# Nanobody variants against a Streptomyces CdiI domain protein

The target is a CdiI immunity protein domain-containing protein from Streptomyces.

Target sequence: MREQIISAVQALSDPDHQRRVWIERQYPHPGYFDDLTMNIHILYDDTAVLDDPSAAIGTTLRDASEARTIQCLADRLDEILDALEPEADEAAYLGHPLWPGVVEAAAQAHAALTR

Starting nanobody, numbered sequentially along the chain: QVQLVESGGALVQPGGSLRLSCAASGFISSVAWYRWYRQAPGKEREWVAAISGGGSRTTYEDSVKGRFTISRDDARNTVYLQMNSLKPEDTAVYYCAAITKSAAFIPPDDEEYYHWGQGTQVTVSS

Predicted complex (target, then binder):
Amino acid sequence: MREQIISAVQALSDPDHQRRVWIERQYPHPGYFDDLTMNIHILYDDTAVLDDPSAAIGTTLRDASEARTIQCLADRLDEILDALEPEADEAAYLGHPLWPGVVEAAAQAHAALTR
Amino acid sequence: QVQLVESGGALVQPGGSLRLSCAASGFISSVAWYRWYRQAPGKEREWVAAISGGGSRTTYEDSVKGRFTISRDDARNTVYLQMNSLKPEDTAVYYCAAITKSAAFIPPDDEEYYHWGQGTQVTVSS
Repeated sequence: MREQIISAVQALSDPDHQRRVWIERQYPHPGYFDDLTMNIHILYDDTAVLDDPSAAIGTTLRDASEARTIQCLADRLDEILDALEPEADEAAYLGHPLWPGVVEAAAQAHAALTR
Repeated sequence: QVQLVESGGALVQPGGSLRLSCAASGFISSVAWYRWYRQAPGKEREWVAAISGGGSRTTYEDSVKGRFTISRDDARNTVYLQMNSLKPEDTAVYYCAAITKSAAFIPPDDEEYYHWGQGTQVTVSS
């Protein structure tokens, strides 16, 4: 579970990867796949770490410092969800003025999780 | 995990008003959007209005703009549909639906990710 969280926040922290792989579908080799859906499902559904980060302390998160970075990421995602309609595609999210804040929050979470 | 209960459906005269309620319970923090849908006899279900989980955005189907207002009461965890200037063509079963945050980012082609209420009947007849 923890490795899945680290992988998902890394993908969300990397706008070059998002452009090349998610939008342009430039995969590094046959059989590789990644997109926004996979990483969002990891964080909301598979691990549920975005629902209540403080409740994950002692299981998938080590401490309150990690939980605060994950909560910040959840807050940035809530803001862009409130700004866009449910049928918005990947390009609408990645091009939105609020998306850089998601990327930065993901980068802070990745740094905390990989210390 | 989210439960939705609609109420407020009734028989009203053309030109009348009615307010529908959708009480939400369970893991409501996971909801990205609430929607009202309606289905008239023999017709496909169609969306009517939507409100974001944060309440900052609302959208309406063209035929109800200016007549219907969707709103939200955070303290009661309830979504409302205020329907004014009702017409016979507004007769339908009205459903409240909620889409989760994960589904809202990349919504599926179907409604499997929506949580649905049981529906409430609105009849506009003289």

All structures and outcomes here are computed, with binding judged by a score for the predicted interface rather than by experiment.

1. We begin with K101S, in the nanobody's CDR3, and computed binding goes down sharply. Lys101 lies against the target's Tyr44 and Leu81 and forms a salt bridge with its Asp78. Serine has neither the long hydrocarbon stem nor the positive tip, which may be why this candidate has no reliable predicted placement.

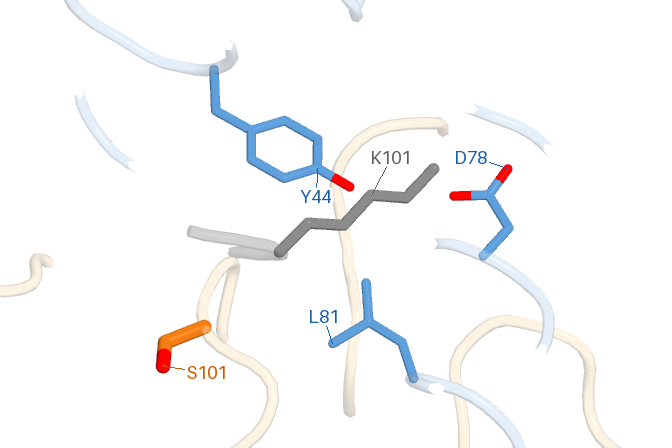
K101S overlaid on the earlier pose, with the old side chain in gray, the new one in orange, and target residues Tyr44, Asp78 and Leu81 in blue. Each close-up shows one of several predicted models, with close polar atoms joined by dashes; the text goes by what most predictions agree on, which may be fewer bonds.

2. The CDR3 pair K101P/F105M is predicted to weaken binding greatly. Along with the lysine goes the ring of Phe105, which nestles among the target's Leu36, Ile40, Leu81 and Tyr93. Methionine may fill that hydrophobic patch less well, but the new complex is uncertain, and we cannot divide the blame.

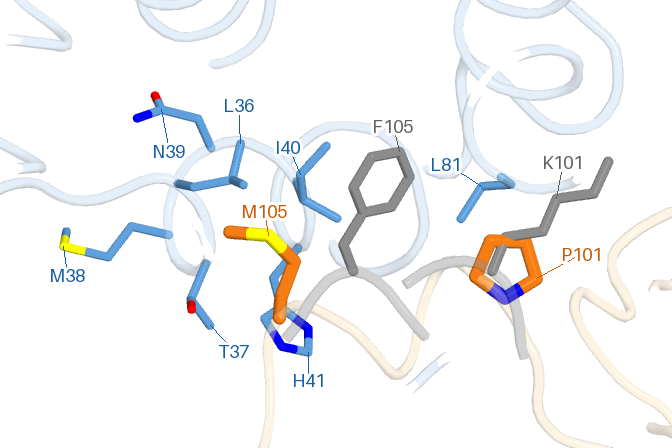
K101P/F105M superimposed on the earlier pose, near target residues including Leu36, Thr37, Ile40 and Leu81.

3. W33L/K101M is far inferior by the score. In CDR1, Trp33 covers the target's loop from Leu84 to Pro86 and hydrogen-bonds to the Leu84 backbone. Leucine's side chain cannot make that bond, while methionine at 101 keeps much of lysine's reach without its charge. Either loss could matter, and no dependable pose emerges.

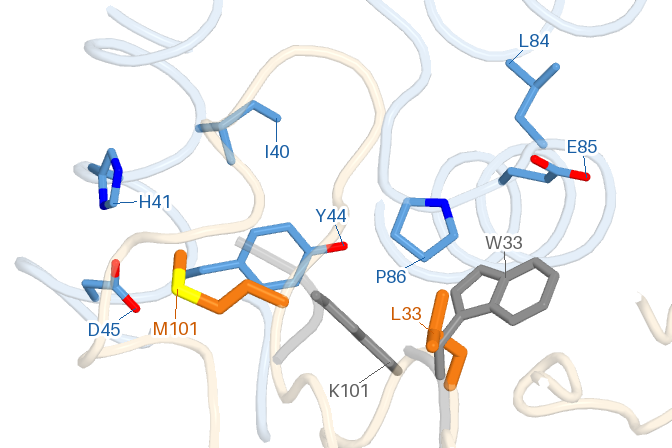
W33L/K101M overlaid on the earlier pose, with target residues including Tyr44, Leu84, Glu85 and Pro86.

4. With G54H/K101F, computed binding falls steeply. Gly54, in CDR2, bonds through its backbone to the target's Asp82, and histidine might strain that turn. Phenylalanine at 101 gives up the salt bridge to the target's Asp78. The prediction is too uncertain to show what either new side chain touches.

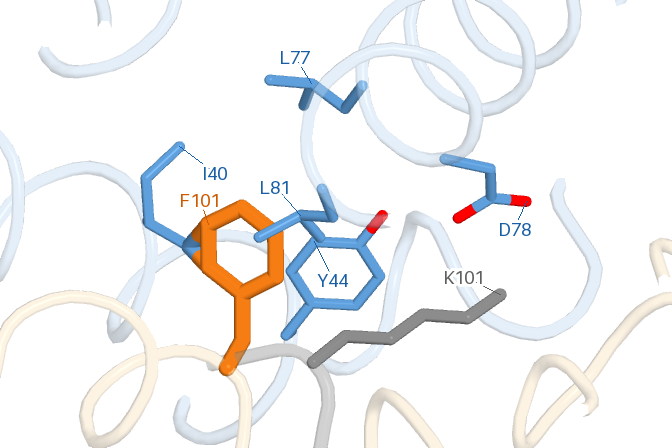
The K101F replacement, with target residues Ile40, Tyr44, Leu77, Asp78 and Leu81.

5. S56G leaves predicted binding about where it was. The CDR2 serine hydrogen-bonds to the target's Asp82, which glycine only grazes. That bond seems dispensable, perhaps because the nanobody's Ser52 and Gly54 also hold Asp82. The starting sequence remains our working design.

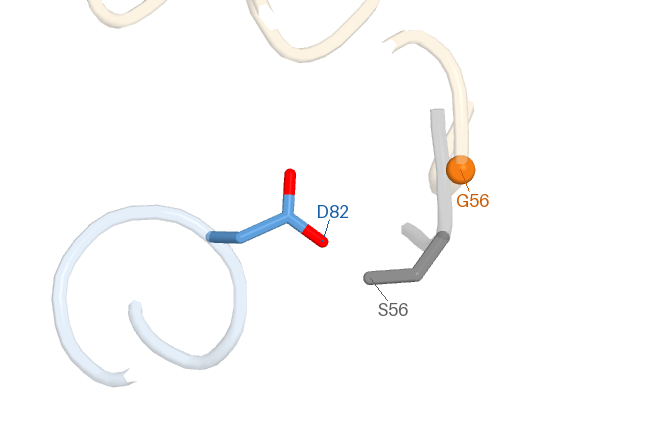
S56G beside the target's Asp82.

6. Next, R57H/I99S is predicted to diminish binding severely. Arg57 in CDR2 touches the target's Ala83, bonds to its backbone and pairs with the charge of Glu85, while Ile99 in CDR3 rests on the target's Pro86. Histidine is shorter than arginine and mostly neutral, and serine offers little nonpolar surface. Both holds may suffer, though we have no trustworthy pose to check.

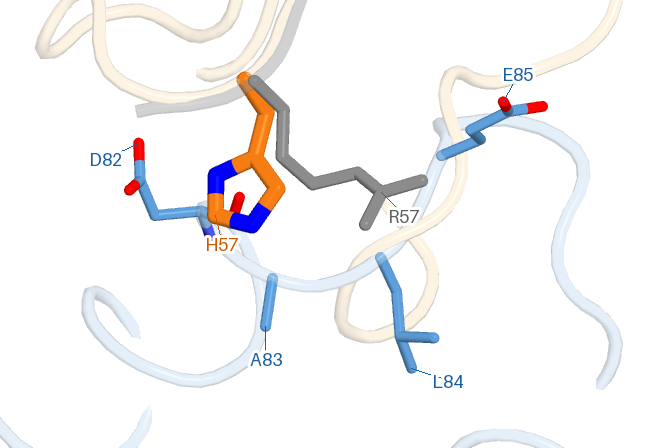
R57H placed on the earlier pose, with target residues Asp82, Ala83, Leu84 and Glu85.

7. W33I, on its own, sends computed binding far down. Tryptophan's broad contact with the target's Leu84 to Pro86 loop gives way to an unresolved placement. Isoleucine branches close to the backbone and may fit poorly here, but that is an inference.

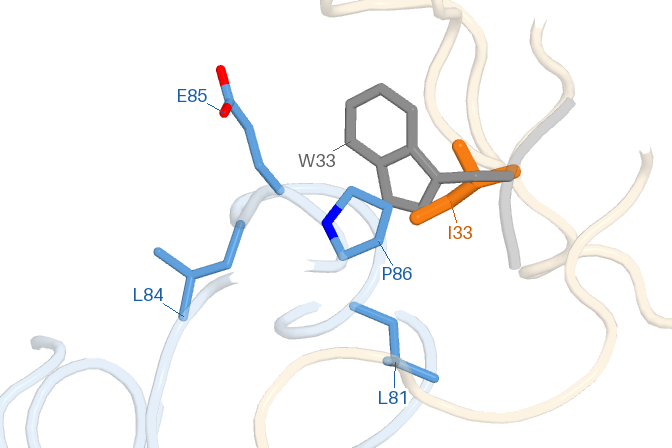
W33I overlaid on the earlier pose, with target residues Leu81, Leu84, Glu85 and Pro86.

8. W33Y/S56G is roughly level with the working design by the score. Tyr33 keeps contact with the target's Pro86 but drops the bond to Leu84, and Gly56 again scarcely reaches Asp82. The nanobody's Thr59 and Ile99 also lose touch with the target's Glu85 and Pro86, respectively. Tryptophan's hydrogen bond therefore looks optional, though neither replacement is kept.

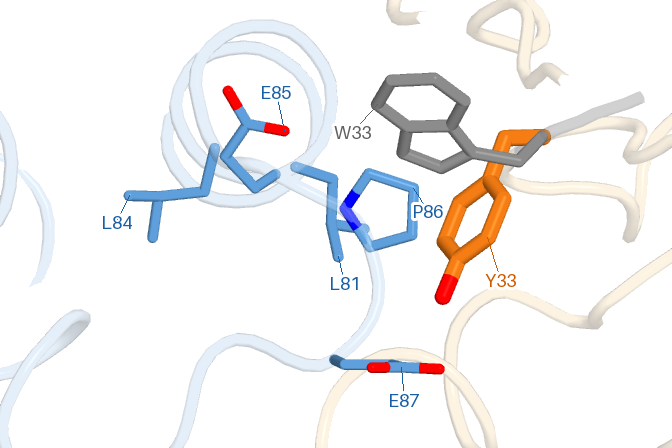
W33Y with the target's Leu81 and Leu84 through Glu87.

9. For S52R, the prediction is much weaker binding. Ser52 in CDR2 sits snugly against the target's Asp82 and hydrogen-bonds to it. Arginine offers a complementary charge, yet the candidate finds no convincing pose. Plausibly, there is too little room for so long a side chain.

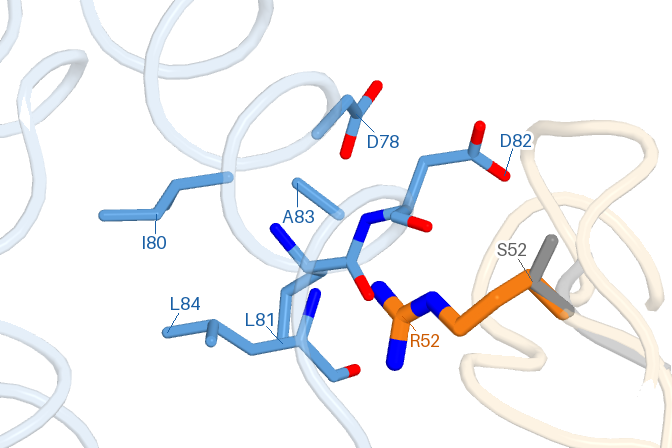
S52R superimposed on the earlier pose, with target residues including Asp78, Leu81 and Asp82.

10. A32M is inferior by the score. Ala32 in CDR1 has no consistent contact with the target, and the methionine variant cannot be placed with confidence. The contacts do not explain this loss, although crowding is a possibility.

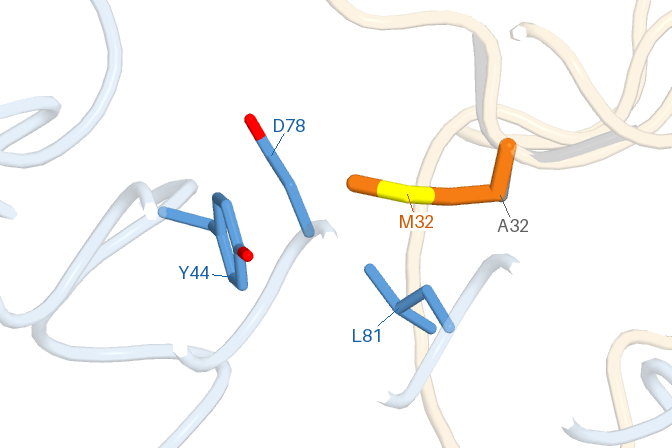
A32M overlaid on the earlier pose, with target residues Tyr44, Asp78 and Leu81.

11. P108G is predicted to boost binding greatly. Pro108 in CDR3 has no lasting target contact, and glycine only brushes the target's Pro86 and Glu87. The nanobody's Ile106 leaves the target's Thr37, while its Asp109 comes against Glu87 despite their like charges. These contacts hardly account for the gain; removing proline's rigid ring may let the loop settle more comfortably. This candidate becomes the working design.

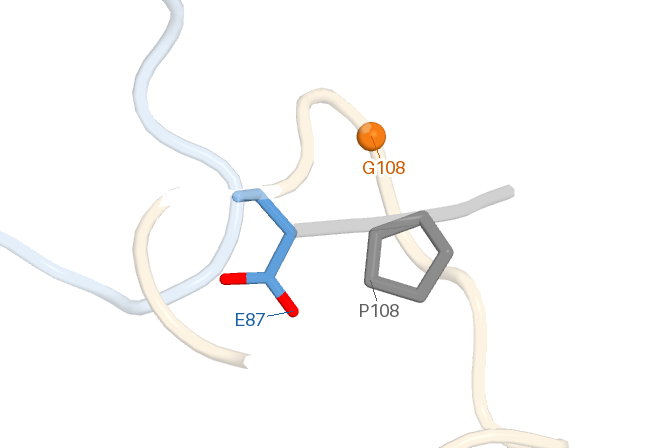
P108G near the target's Glu87, with the old binder superimposed on the new pose.

12. With D110S, computed binding goes up. Asp110 in CDR3 has no regular partner on the target, whereas serine hydrogen-bonds to Glu87 through both backbone and side chain. Trading a negative charge for a hydroxyl probably suits this acidic neighbor. The nanobody's Tyr114 also gains a bond to Glu87, its Asp109 stops pressing on that residue, and its Ala32 meets the target's Leu81. We carry D110S forward.

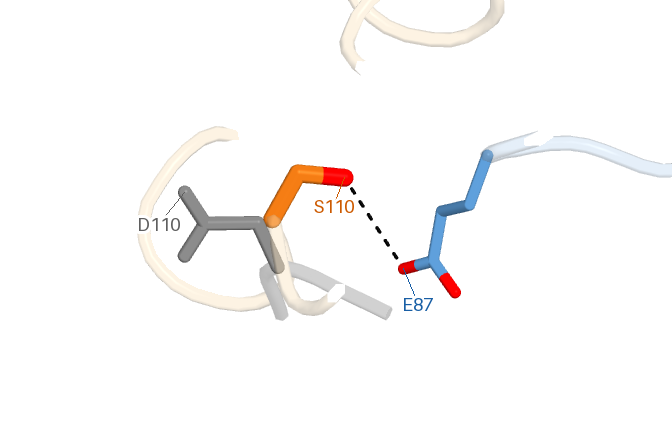
D110S beside the target's Glu87.

13. K101F, now alone, is predicted to diminish binding drastically. Lys101 still bridges to the target's Asp78 and leans on Tyr44 and Leu81 in the working design, while the variant has no credible placement. A ring supplies nonpolar surface but no charge, so this site appears to want lysine's combination of the two.

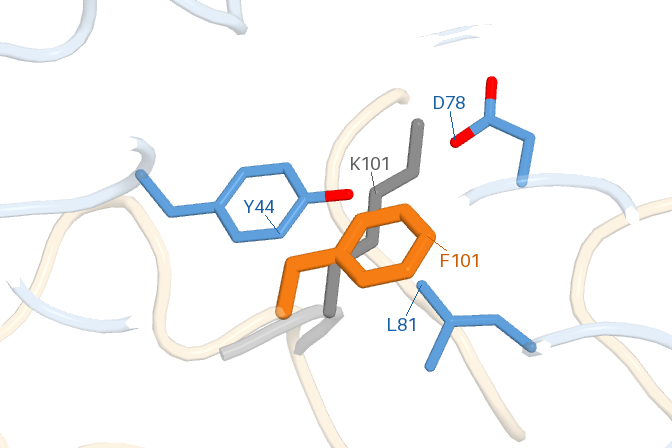
K101F placed on the earlier pose, with target residues Tyr44, Asp78 and Leu81.

14. W33E/D109P is predicted to strengthen binding. Glu33 retains only the contact with the target's Pro86, giving up tryptophan's bonds to the Leu81 and Leu84 backbone. The nanobody's Arg57 now bonds to the backbone of Leu81, Asp82 and Leu84 instead of Ala83, while its Arg35 and Thr59 lose contact with Pro86 and Glu85, respectively. Pro109 only skims the target's Glu87 but removes a like charge beside it. Less repulsion, a better-seated arginine or both could be responsible, and the two replacements enter the working design together.

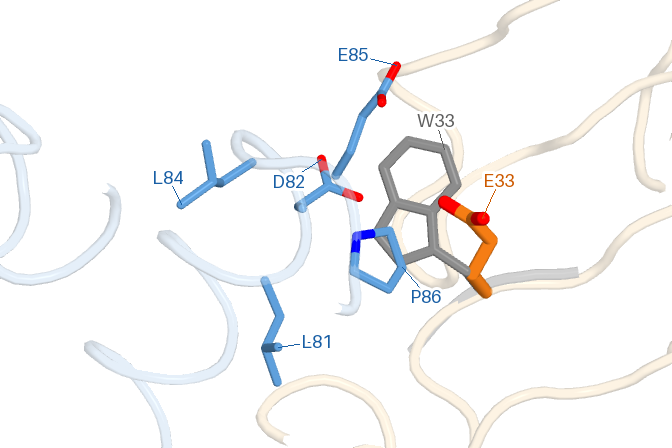
W33E with target residues Leu81, Asp82, Leu84, Glu85 and Pro86.

15. I99F/F105N comes out far inferior by the score. Phe105 occupies the target's hydrophobic patch and bonds through its backbone to Thr37, and small, polar asparagine seems a poor substitute there. Phenylalanine at 99 could also crowd the target's Pro86, where isoleucine fits. The pose is unreliable, and the two effects cannot be separated.

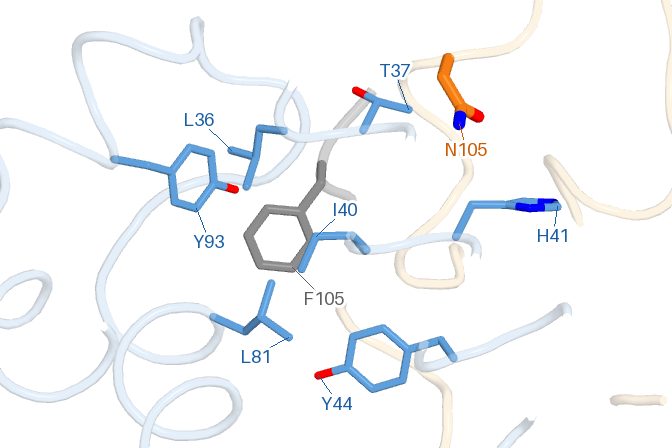
F105N overlaid on the earlier pose, with target residues including Leu36, Ile40, Leu81 and Tyr93.

16. G55K makes no appreciable difference to computed binding. Glycine and lysine at this CDR2 position both hydrogen-bond to the target's Asp82 through the backbone. The added charge finds no steady partner on the target, and the working design stays as it is.

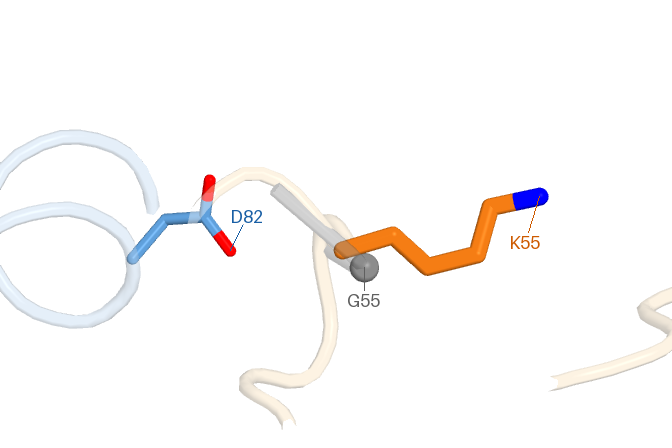
G55K beside the target's Asp82.

The best design overall carries W33E/P108G/D109P/D110S. It is far superior to the start by the score, and its interface is predicted with confidence.

Final sequence: QVQLVESGGALVQPGGSLRLSCAASGFISSVAEYRWYRQAPGKEREWVAAISGGGSRTTYEDSVKGRFTISRDDARNTVYLQMNSLKPEDTAVYYCAAITKSAAFIPGPSEEYYHWGQGTQVTVSS

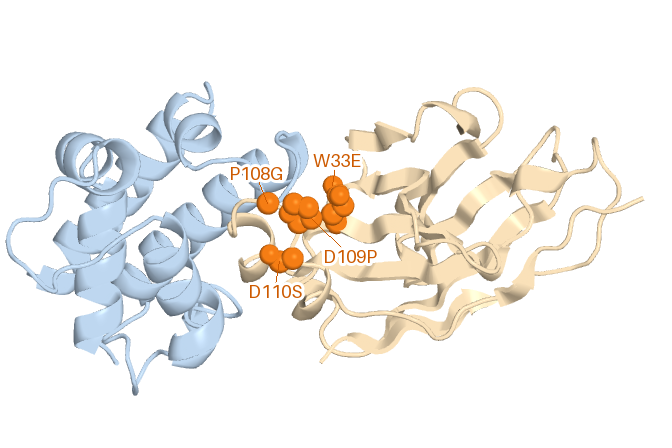
The whole final complex, with the target in pale blue, the nanobody in pale orange and the side chains that differ from the start as orange spheres.

So what does this target want from a binder? Against its helices, the predictions favor a long, positive side chain at nanobody position 101, where lysine spans the target's Tyr44, Leu81 and Asp78. They also favor keeping the aromatic Phe105 against the target's Leu36, Ile40, Leu81 and Tyr93, Arg57 along its backbone around Asp82, and the nonpolar Ile99 on Pro86, although none of these three is replaced in isolation.

Around the target's Asp82, the preference is for a small hydrogen-bonding residue at nanobody position 52, supported by the CDR2 backbone, with some latitude at 55 and 56. Around the target's Glu87, it is for a flexible glycine at 108 and uncharged residues at 110 and possibly 109, with the nanobody's Arg35 supplying the opposite charge and Ser110 and Tyr114 supplying hydrogen bonds. Position 33 can meet the target's Pro86 as tryptophan, tyrosine or, at least alongside Pro109, glutamate.

The predictions argue against removing Lys101, adding bulk at 32 or 52, putting isoleucine at 33, and leaving acidic CDR3 side chains near the target's Glu87.